# Side-chain replacements in a minibinder for a helix-turn-helix protein

The target is a helix-turn-helix DNA binding domain protein, or possibly one domain of it. The site combines a largely hydrophobic helical face with neighboring strands and loops that offer charged side chains and exposed backbone. The binder has 88 residues in four helices.

Target sequence: MSDRILDTIAAPIRECWGPDSPYEHVAMRIIAALKANRIALVELPEPTEAVTMQDCAGSGKPFKPGTLSRDGEVAKCPACGTNRYVRDDGSIEPHQVPVAAVVAGGEDNHG

Starting binder: SMSPKEFERKVEREGLSNMEIAKMGLRFLLEKAREKLRKKRSVSKKVRREFDRLARELKIQVDFAETDEDFEYALIILAAIIRLVKAA

Predicted structure:
């Protein structure tokens, strides 16, 4: 069992609900399922003080080509690289990102 | 709202894929965080708005997650939500 994954999600759960909470079990189940699906969780950044949000530079920009979901509702933001709702004109809905998540999820300084 | 035992029974009953298990588990934990926040009585409007924004973001990230990076980001958002609720 990877201690990094355990610290990333299980520690906040333990701190929030206490050490006997069954929610740690659900977290471990998620991680086990992802590993079984060959999804590598190698670089989970520390969940720092993510209450600091800033506007994403990709807000209102055209979505990243080739990433539109099958239902046409979501695509990847060209700036932060995360899934966002897309307006009818193909623009990414205005959104904010945690500063740490921007660094972890593919840091690009695009204006 | 689902209990942890109901979560496990649904996994078994419906024969969920690993991807479906991961997504349902992320949604489950979000709902537990939401329930925890609702029970707190002195939560500022700023914190409630931040929770609602992160929760909406997590829902999008989970609903459309397919890649390693998608799930890594969803876990980051969920951890941020849980820490926000703990600190509230």
């Amino acid at each position: 069992m990877s201690d990094r994954i355990l610290d990333t999600i299980a520690a906040p759960i333990r701190e929030c609900w206490g050490p006997d909470s069954p929610y740690e079990h659900v977290a471990m189940r998620i991680i086990a399922a992802l590993k079984a699906n060959r999804i590598a969780l190698v670089e989970l950044p520390e969940p720092t003080e993510a209450v600091t949000m800033q506007d994403c530079a990709g807000s209102g920009k055209p979505f990243k080509p080739g990433t539109l979901s099958r239902d046409g509702e979501v695509a990847k933001c060209p700036a932060c690289g995360t899934n966002r709702y897309v307006r009818d004109d193909g623009s990414i809905e205005p959104h904010q990102v945690p500063v740490a998540a921007v660094v972890a999820g593919g840091e690009d300084n695009h204006g | 709202s689902m209990s942890p035992k109901e979560f496990e029974r649904k996994v078994e009953r419906e024969g969920l894929s690993n991807m479906e298990i991961a997504k349902m588990g992320l949604r489950f934990l979000l709902e537990k965080a939401r329930e925890k926040l609702r029970k707190k009585r002195s939560v500022s409007k700023k914190v409630r708005r931040e929770f609602d924004r992160l929760a909406r973001e997590l829902k999008i990230q989970v609903d459309f997650a397919e890649t390693d990076e998608d799930f890594e980001y969803a876990l980051i958002i969920l951890a941020a939500i849980i820490r926000l609720v703990k600190a509230a």

All structures and binding effects here, however plausible, are computed rather than measured. Each design is compared with the working design, meaning the best one so far.

## L to A at position 54

If the binder undergoes L to A at position 54, its complex is predicted to form far less readily. L54, in helix 3, rests against target M53, and with alanine no reliable pose emerges. A methyl group is probably too short to maintain that hydrophobic contact.

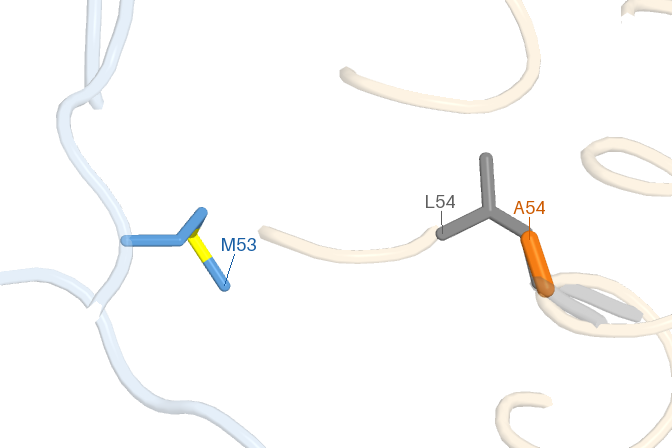
L to A at position 54 beside target M53, with the old side chain gray, the new one orange and target residues blue. Dashes in these pictures mark polar contacts in a single prediction; the description keeps to bonds found in a majority of the models.

## E to P at position 57

Consider E to P at position 57, which sharply worsens predicted binding. E57 forms a salt bridge with target R84, whereas the proline design has no dependable placement. Proline removes the charge and may also distort helix 3, so either could be responsible.

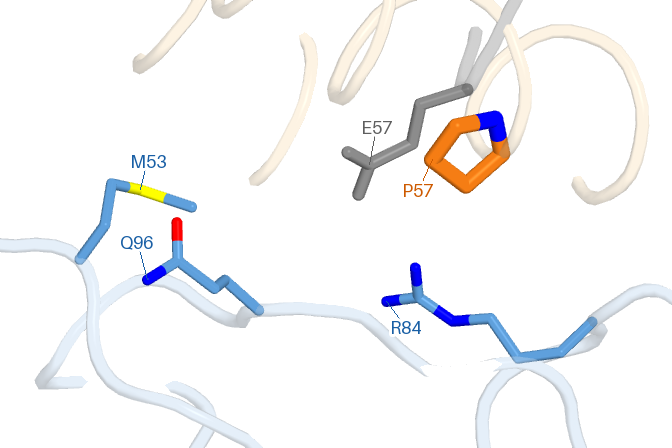
E to P at position 57, with target M53, R84 and Q96.

## F to M at 7, R to K at 56, E to D at 72, L to M at 78

If F to M at position 7, R to K at 56, E to D at 72 and L to M at 78 are introduced, binding is expected to weaken greatly. Originally F7 touches target V26 and R29, E72 meets target L41 and L44, and L78 meets target I9, while R56 has no lasting partner. These conservative-looking replacements leave no credible pose, and none can be blamed individually.

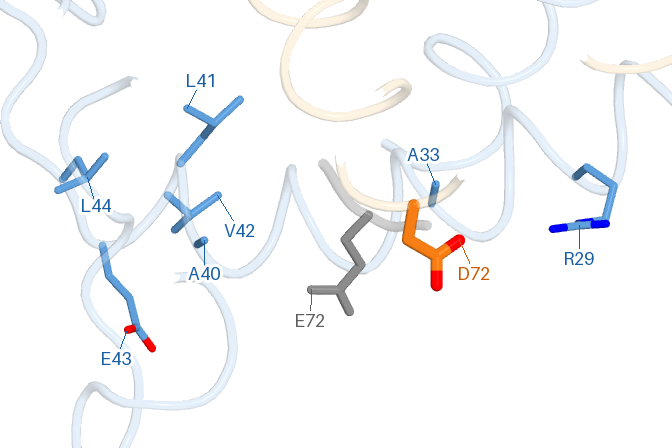
E to D at position 72, with target residues including L41, E43 and L44.

## E to H at position 69

What is modeled here is E to H at position 69, and it appears to leave binding about the same. E69, in helix 4, has no consistent partner. Histidine reaches target G81, but binder L75 and I76 lose target L44 and P45, respectively, perhaps offsetting it. The replacement is not kept.

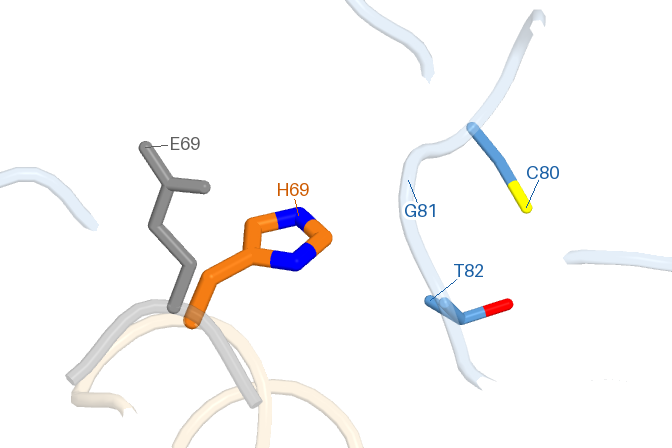
E to H at position 69, with target C80, G81 and T82.

## R to K at position 83

The predicted outcome for R to K at position 83, against the working design, is a wash. Arginine lies against target P12 and P47, while lysine keeps only P12. Binder R53 also loses its hydrogen bond to target Q96, and binder I76 leaves target P45. Those contacts seem dispensable here, though arginine stays.

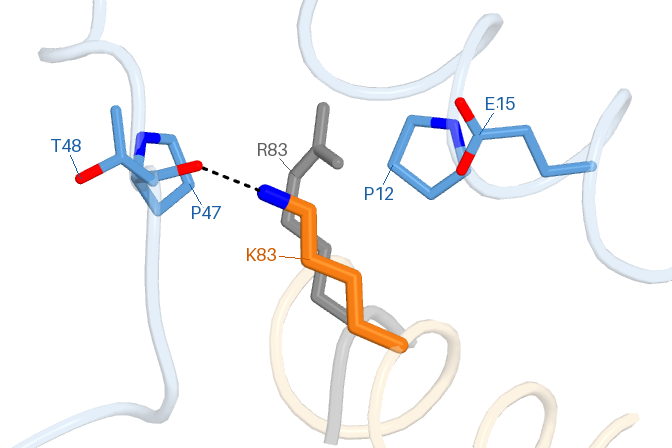
R to K at position 83, with target P12, E15, P47 and T48.

## L to W at 29, R to A at 53, Y to D at 73, L to Q at 78

If the binder undergoes L to W at position 29, R to A at 53, Y to D at 73 and L to Q at 78, the complex is predicted to form much less readily. Beforehand, L29 contacts target Y23, V26 and I30, R53 contacts target M53 and Q96, Y73 meets target T82, and L78 meets target I9. Afterward the pose is uncertain. Crowding at 29 and lost packing elsewhere are plausible but inseparable causes.

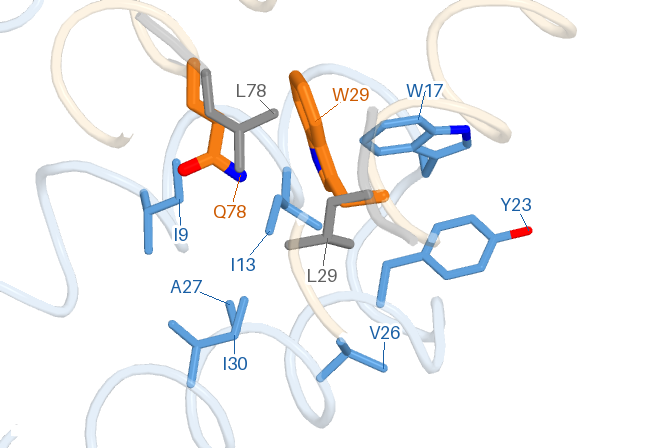
L to W at position 29 and L to Q at 78, laid onto the earlier pose, with target residues including I9, Y23, V26 and I30.

## E to Y at position 72

Consider E to Y at position 72, which tends to leave predicted binding alone. Glutamate lies along target L41 and L44. Tyrosine covers L44 and P45 instead and hydrogen-bonds to the P45 backbone. Binder L75, I76 and R83 lose contacts along that same loop, so the ring seems merely to trade contacts. E72 remains.

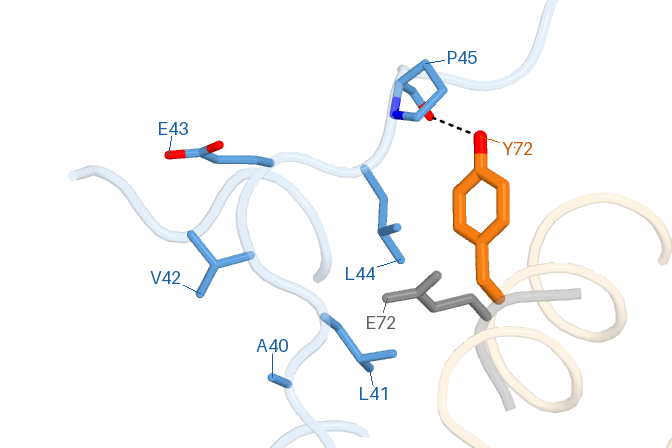
E to Y at position 72, with the target loop and strand from A40 to P45.

## L to G at position 54

If L to G at position 54 is introduced, binding is expected to weaken severely. As with alanine, leucine's contact with target M53 gives way to an unresolved pose. Glycine also destabilizes helices, but alanine favors them, so the missing hydrophobic bulk better explains both results.

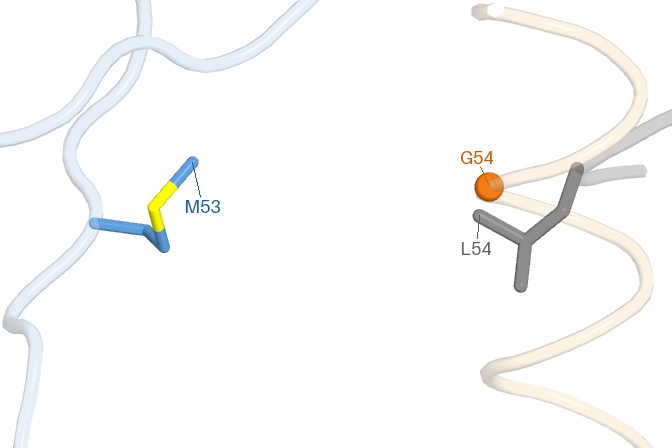
L to G at position 54, with target M53.

## L to T at position 29

The model in this case carries L to T at position 29, and it appears to impair binding badly. Leucine reaches from helix 2 to target Y23, V26 and I30, while threonine yields no trustworthy pose. A shorter, polar side chain probably suits this nonpolar patch poorly.

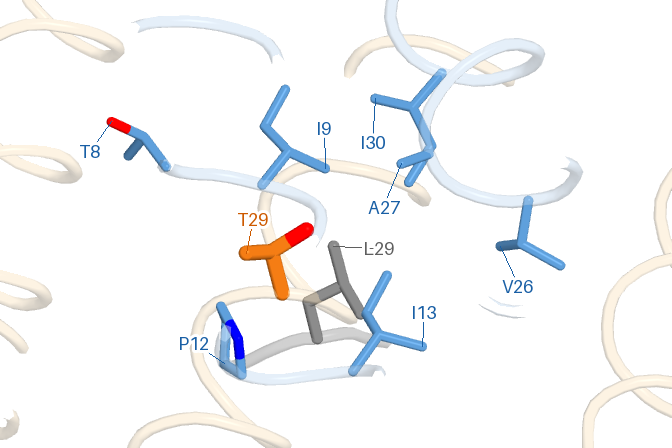
L to T at position 29, with target residues including I13, V26 and I30.

## E to D at 8, I to L at 60, F to Y at 64, L to I at 75

For E to D at position 8, I to L at 60, F to Y at 64 and L to I at 75 together, the predicted outcome is a gain. D8 keeps the hydrogen bond to target H25 and the salt bridge to target R29. L60 adds target V74 to the existing Y85 contact. Y64 retains target V74 and N83, reaches target S69, and hydrogen-bonds to target D71, as phenylalanine's ring cannot. I75 adds target T8 and I9 to L41 and L44.

Binder L29 loses target Y23, and binder L78 loses target I9. No single replacement can take the credit, and all four enter the working design.

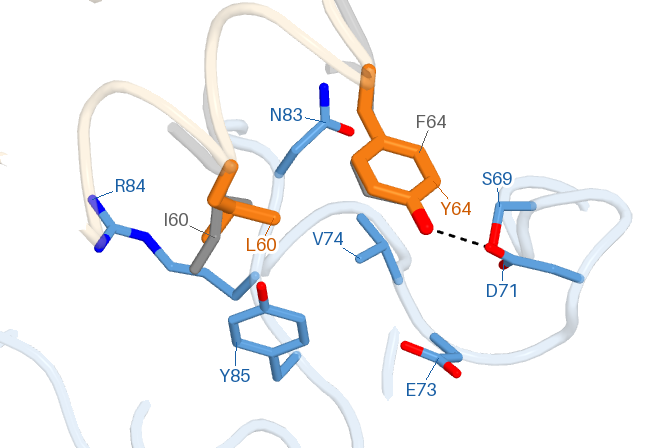
F to Y at position 64 and I to L at 60, with target residues including D71, V74, N83 and Y85.

## L to M at position 60

If the binder undergoes L to M at position 60, the complex is predicted to form about as readily. Methionine keeps target V74 and Y85 and adds N83 and R84, but binder Y64, I75 and I76 each give up some packing. Either hydrophobic side chain seems to fit, and leucine stays.

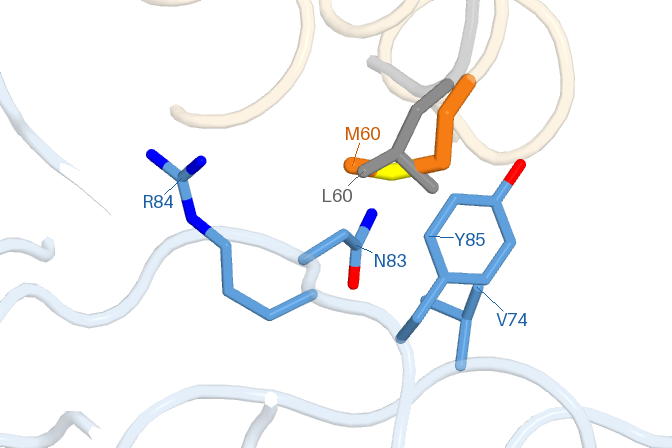
L to M at position 60, with target V74, N83, R84 and Y85.

## G to P at position 25

Consider G to P at position 25, which worsens predicted binding. Glycine only grazes target V26 and I30. Proline presses against I30, but the binder shifts, and its L26 loses that same residue. Proline may bend helix 2 or intrude where there is little room.

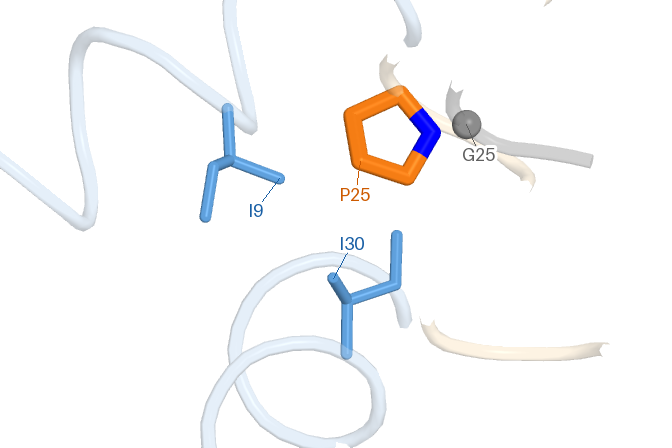
G to P at position 25, with the old binder laid onto the new pose beside target I9 and I30.

## A to I at position 80

If A to I at position 80 is introduced, binding is expected to improve. Alanine makes no regular target contact. Isoleucine reaches from helix 4 to target V51 and P98, and binder I77 gains contact with P98 too. The larger side chain probably fills unused hydrophobic space, and it joins the working design.

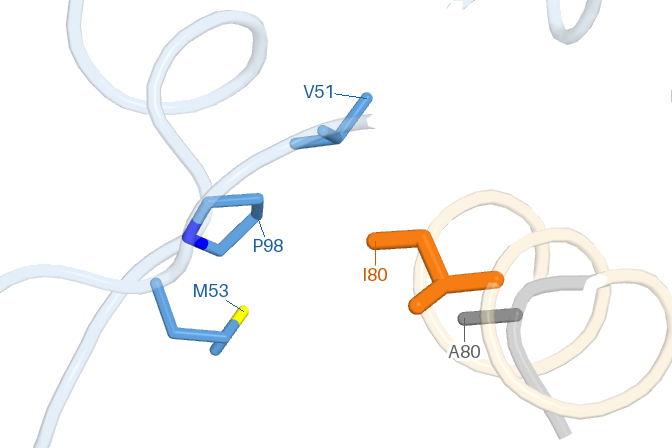
A to I at position 80, with target V51, M53 and P98.

## E to D at position 57

What is modeled next is E to D at position 57, and it appears to enhance binding. Both acids form a salt bridge with target R84, so the contacts do not explain the gain. The shorter side chain might hold the pairing with less flexibility. D57 is carried forward.

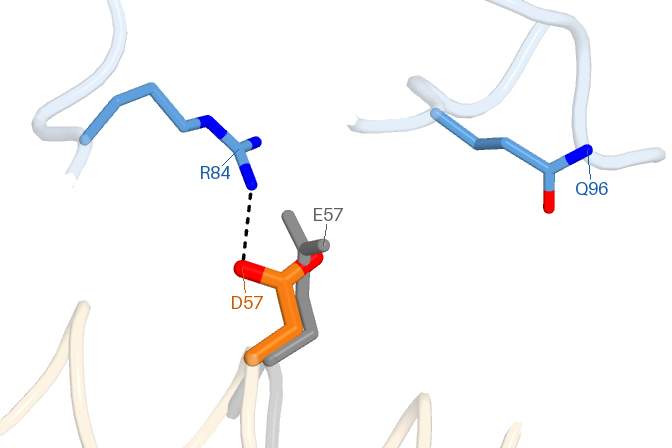
E to D at position 57, with target R84 and Q96.

## N to Q at 18, L to E at 26, E to D at 66, F to L at 71

The predicted outcome for N to Q at position 18, L to E at 26, E to D at 66 and F to L at 71 is a large loss. Q18 keeps target A33 but drops N37, E26 loses target I30, and D66 loses a faint contact with target I39. L71 keeps I39 but exchanges target L34 for N37. The binder shifts, pulling its F28 off target Y23 and V26. Charge facing the hydrophobic helix is a likely culprit, though not an isolated one.

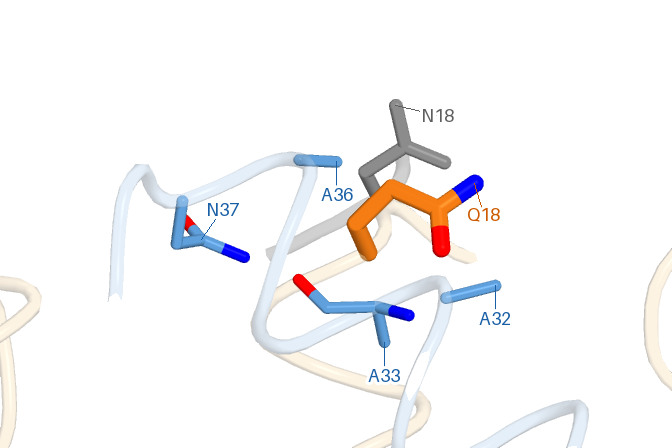
N to Q at position 18, with target A32, A33, A36 and N37.

## D to V at position 68

If the binder undergoes D to V at position 68, the complex is predicted to form far less readily. In the working design, D68 touches target I39 and A40 and hydrogen-bonds to the A40 backbone. Valine keeps only I39. Binder E72 and Y73 also lose hydrogen bonds to the backbone of target E43 and Q96, suggesting that aspartate helps position helix 4.

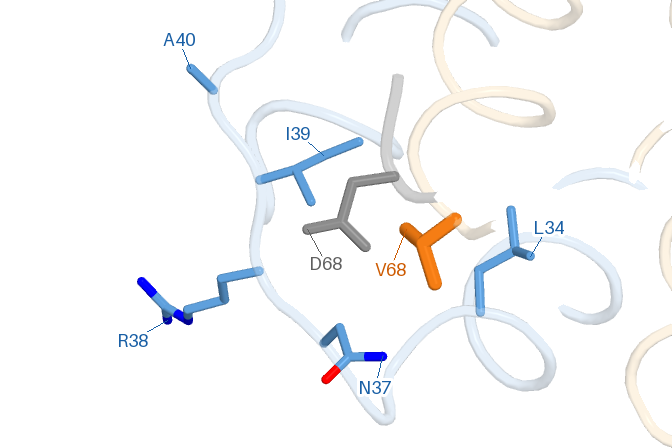
D to V at position 68, with target L34 and N37 through A40.

## P to A at 4, D to V at 68, I to T at 76, K to R at 86

Consider P to A at position 4, D to V at 68, I to T at 76 and K to R at 86, which together worsen predicted binding. A4 keeps target P22 but loses Y23. T76 only brushes target L44 and P98, where isoleucine sat against both and P45. R86 preserves contact with target E15 and C16.

V68 touches target I39 and A40, but the same backbone hydrogen bonds disappear. The loss is milder than with valine alone, perhaps because binder L29 and L78 regain packing.

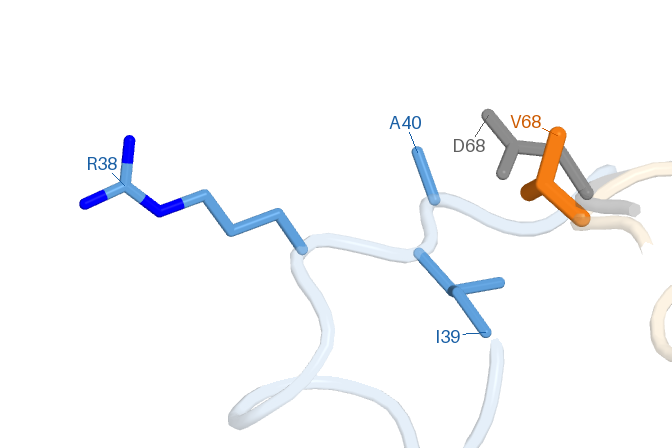
D to V at position 68, with target R38, I39 and A40.

## D to T at 8, Q to K at 61, E to Q at 69, I to V at 76

If D to T at position 8, Q to K at 61, E to Q at 69 and I to V at 76 are introduced, binding is expected to weaken greatly. T8 loses the polar links to target H25 and R29. K61 keeps the hydrogen bond to the target N83 backbone but brings positive charge near target R84. Position 69 still lacks a steady partner, and V76 retains only target P98. The pose shifts, possibly through combined repulsion and lost contacts.

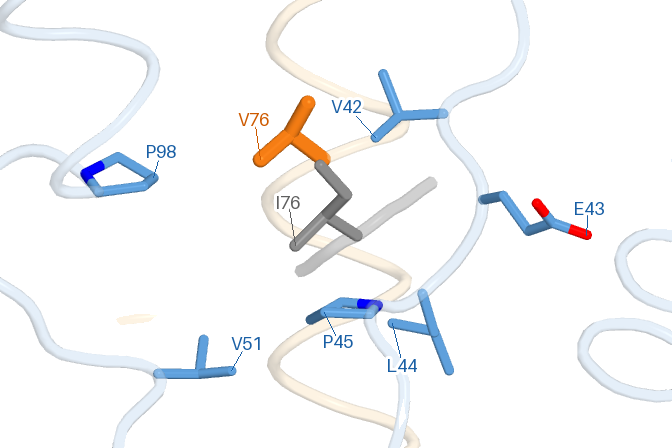
I to V at position 76, with target residues including L44, P45 and P98.

## The final design and what the target wants

The best design combines E to D at positions 8 and 57, I to L at 60, F to Y at 64, L to I at 75 and A to I at 80. It is predicted to bind far better than the starting binder, with a confidently modeled interface.

Final binder: SMSPKEFDRKVEREGLSNMEIAKMGLRFLLEKAREKLRKKRSVSKKVRREFDRLARDLKLQVDYAETDEDFEYAIIILAIIIRLVKAA

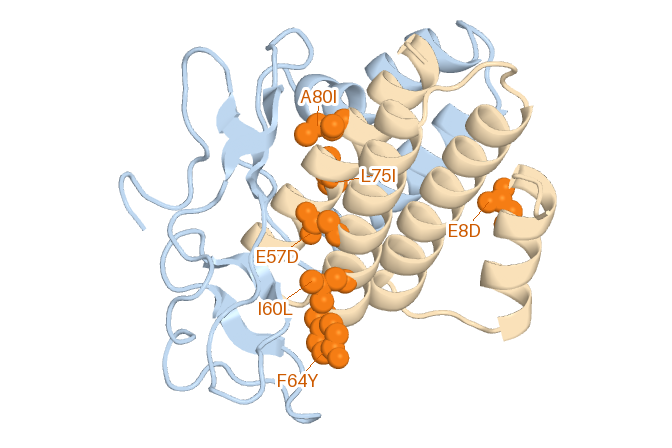
The final complex, with the target pale blue, the binder pale orange and side chains that differ from the start as orange spheres.

The predictions favor substantial hydrophobic side chains at binder positions 29, 54 and 80: leucine against target V26, leucine against target M53, and isoleucine against target V51 and P98. Leucine or methionine serves at 60. Binder L26, Y64, F71, I75 and I76 extend the packing, though they are only tested in combinations.

Around that packing, the predictions favor aspartate at 57 for target R84 and at 68 for the target A40 backbone. An acid at 8 facing target R29 has less direct support. Positions 69, 72 and 83 tolerate some variation.

The changes to avoid, on these predictions, are shrinking binder L54, putting threonine at 29, placing proline at helical positions 25 or 57, and trading the hydrogen bond at 68 for a nonpolar side chain.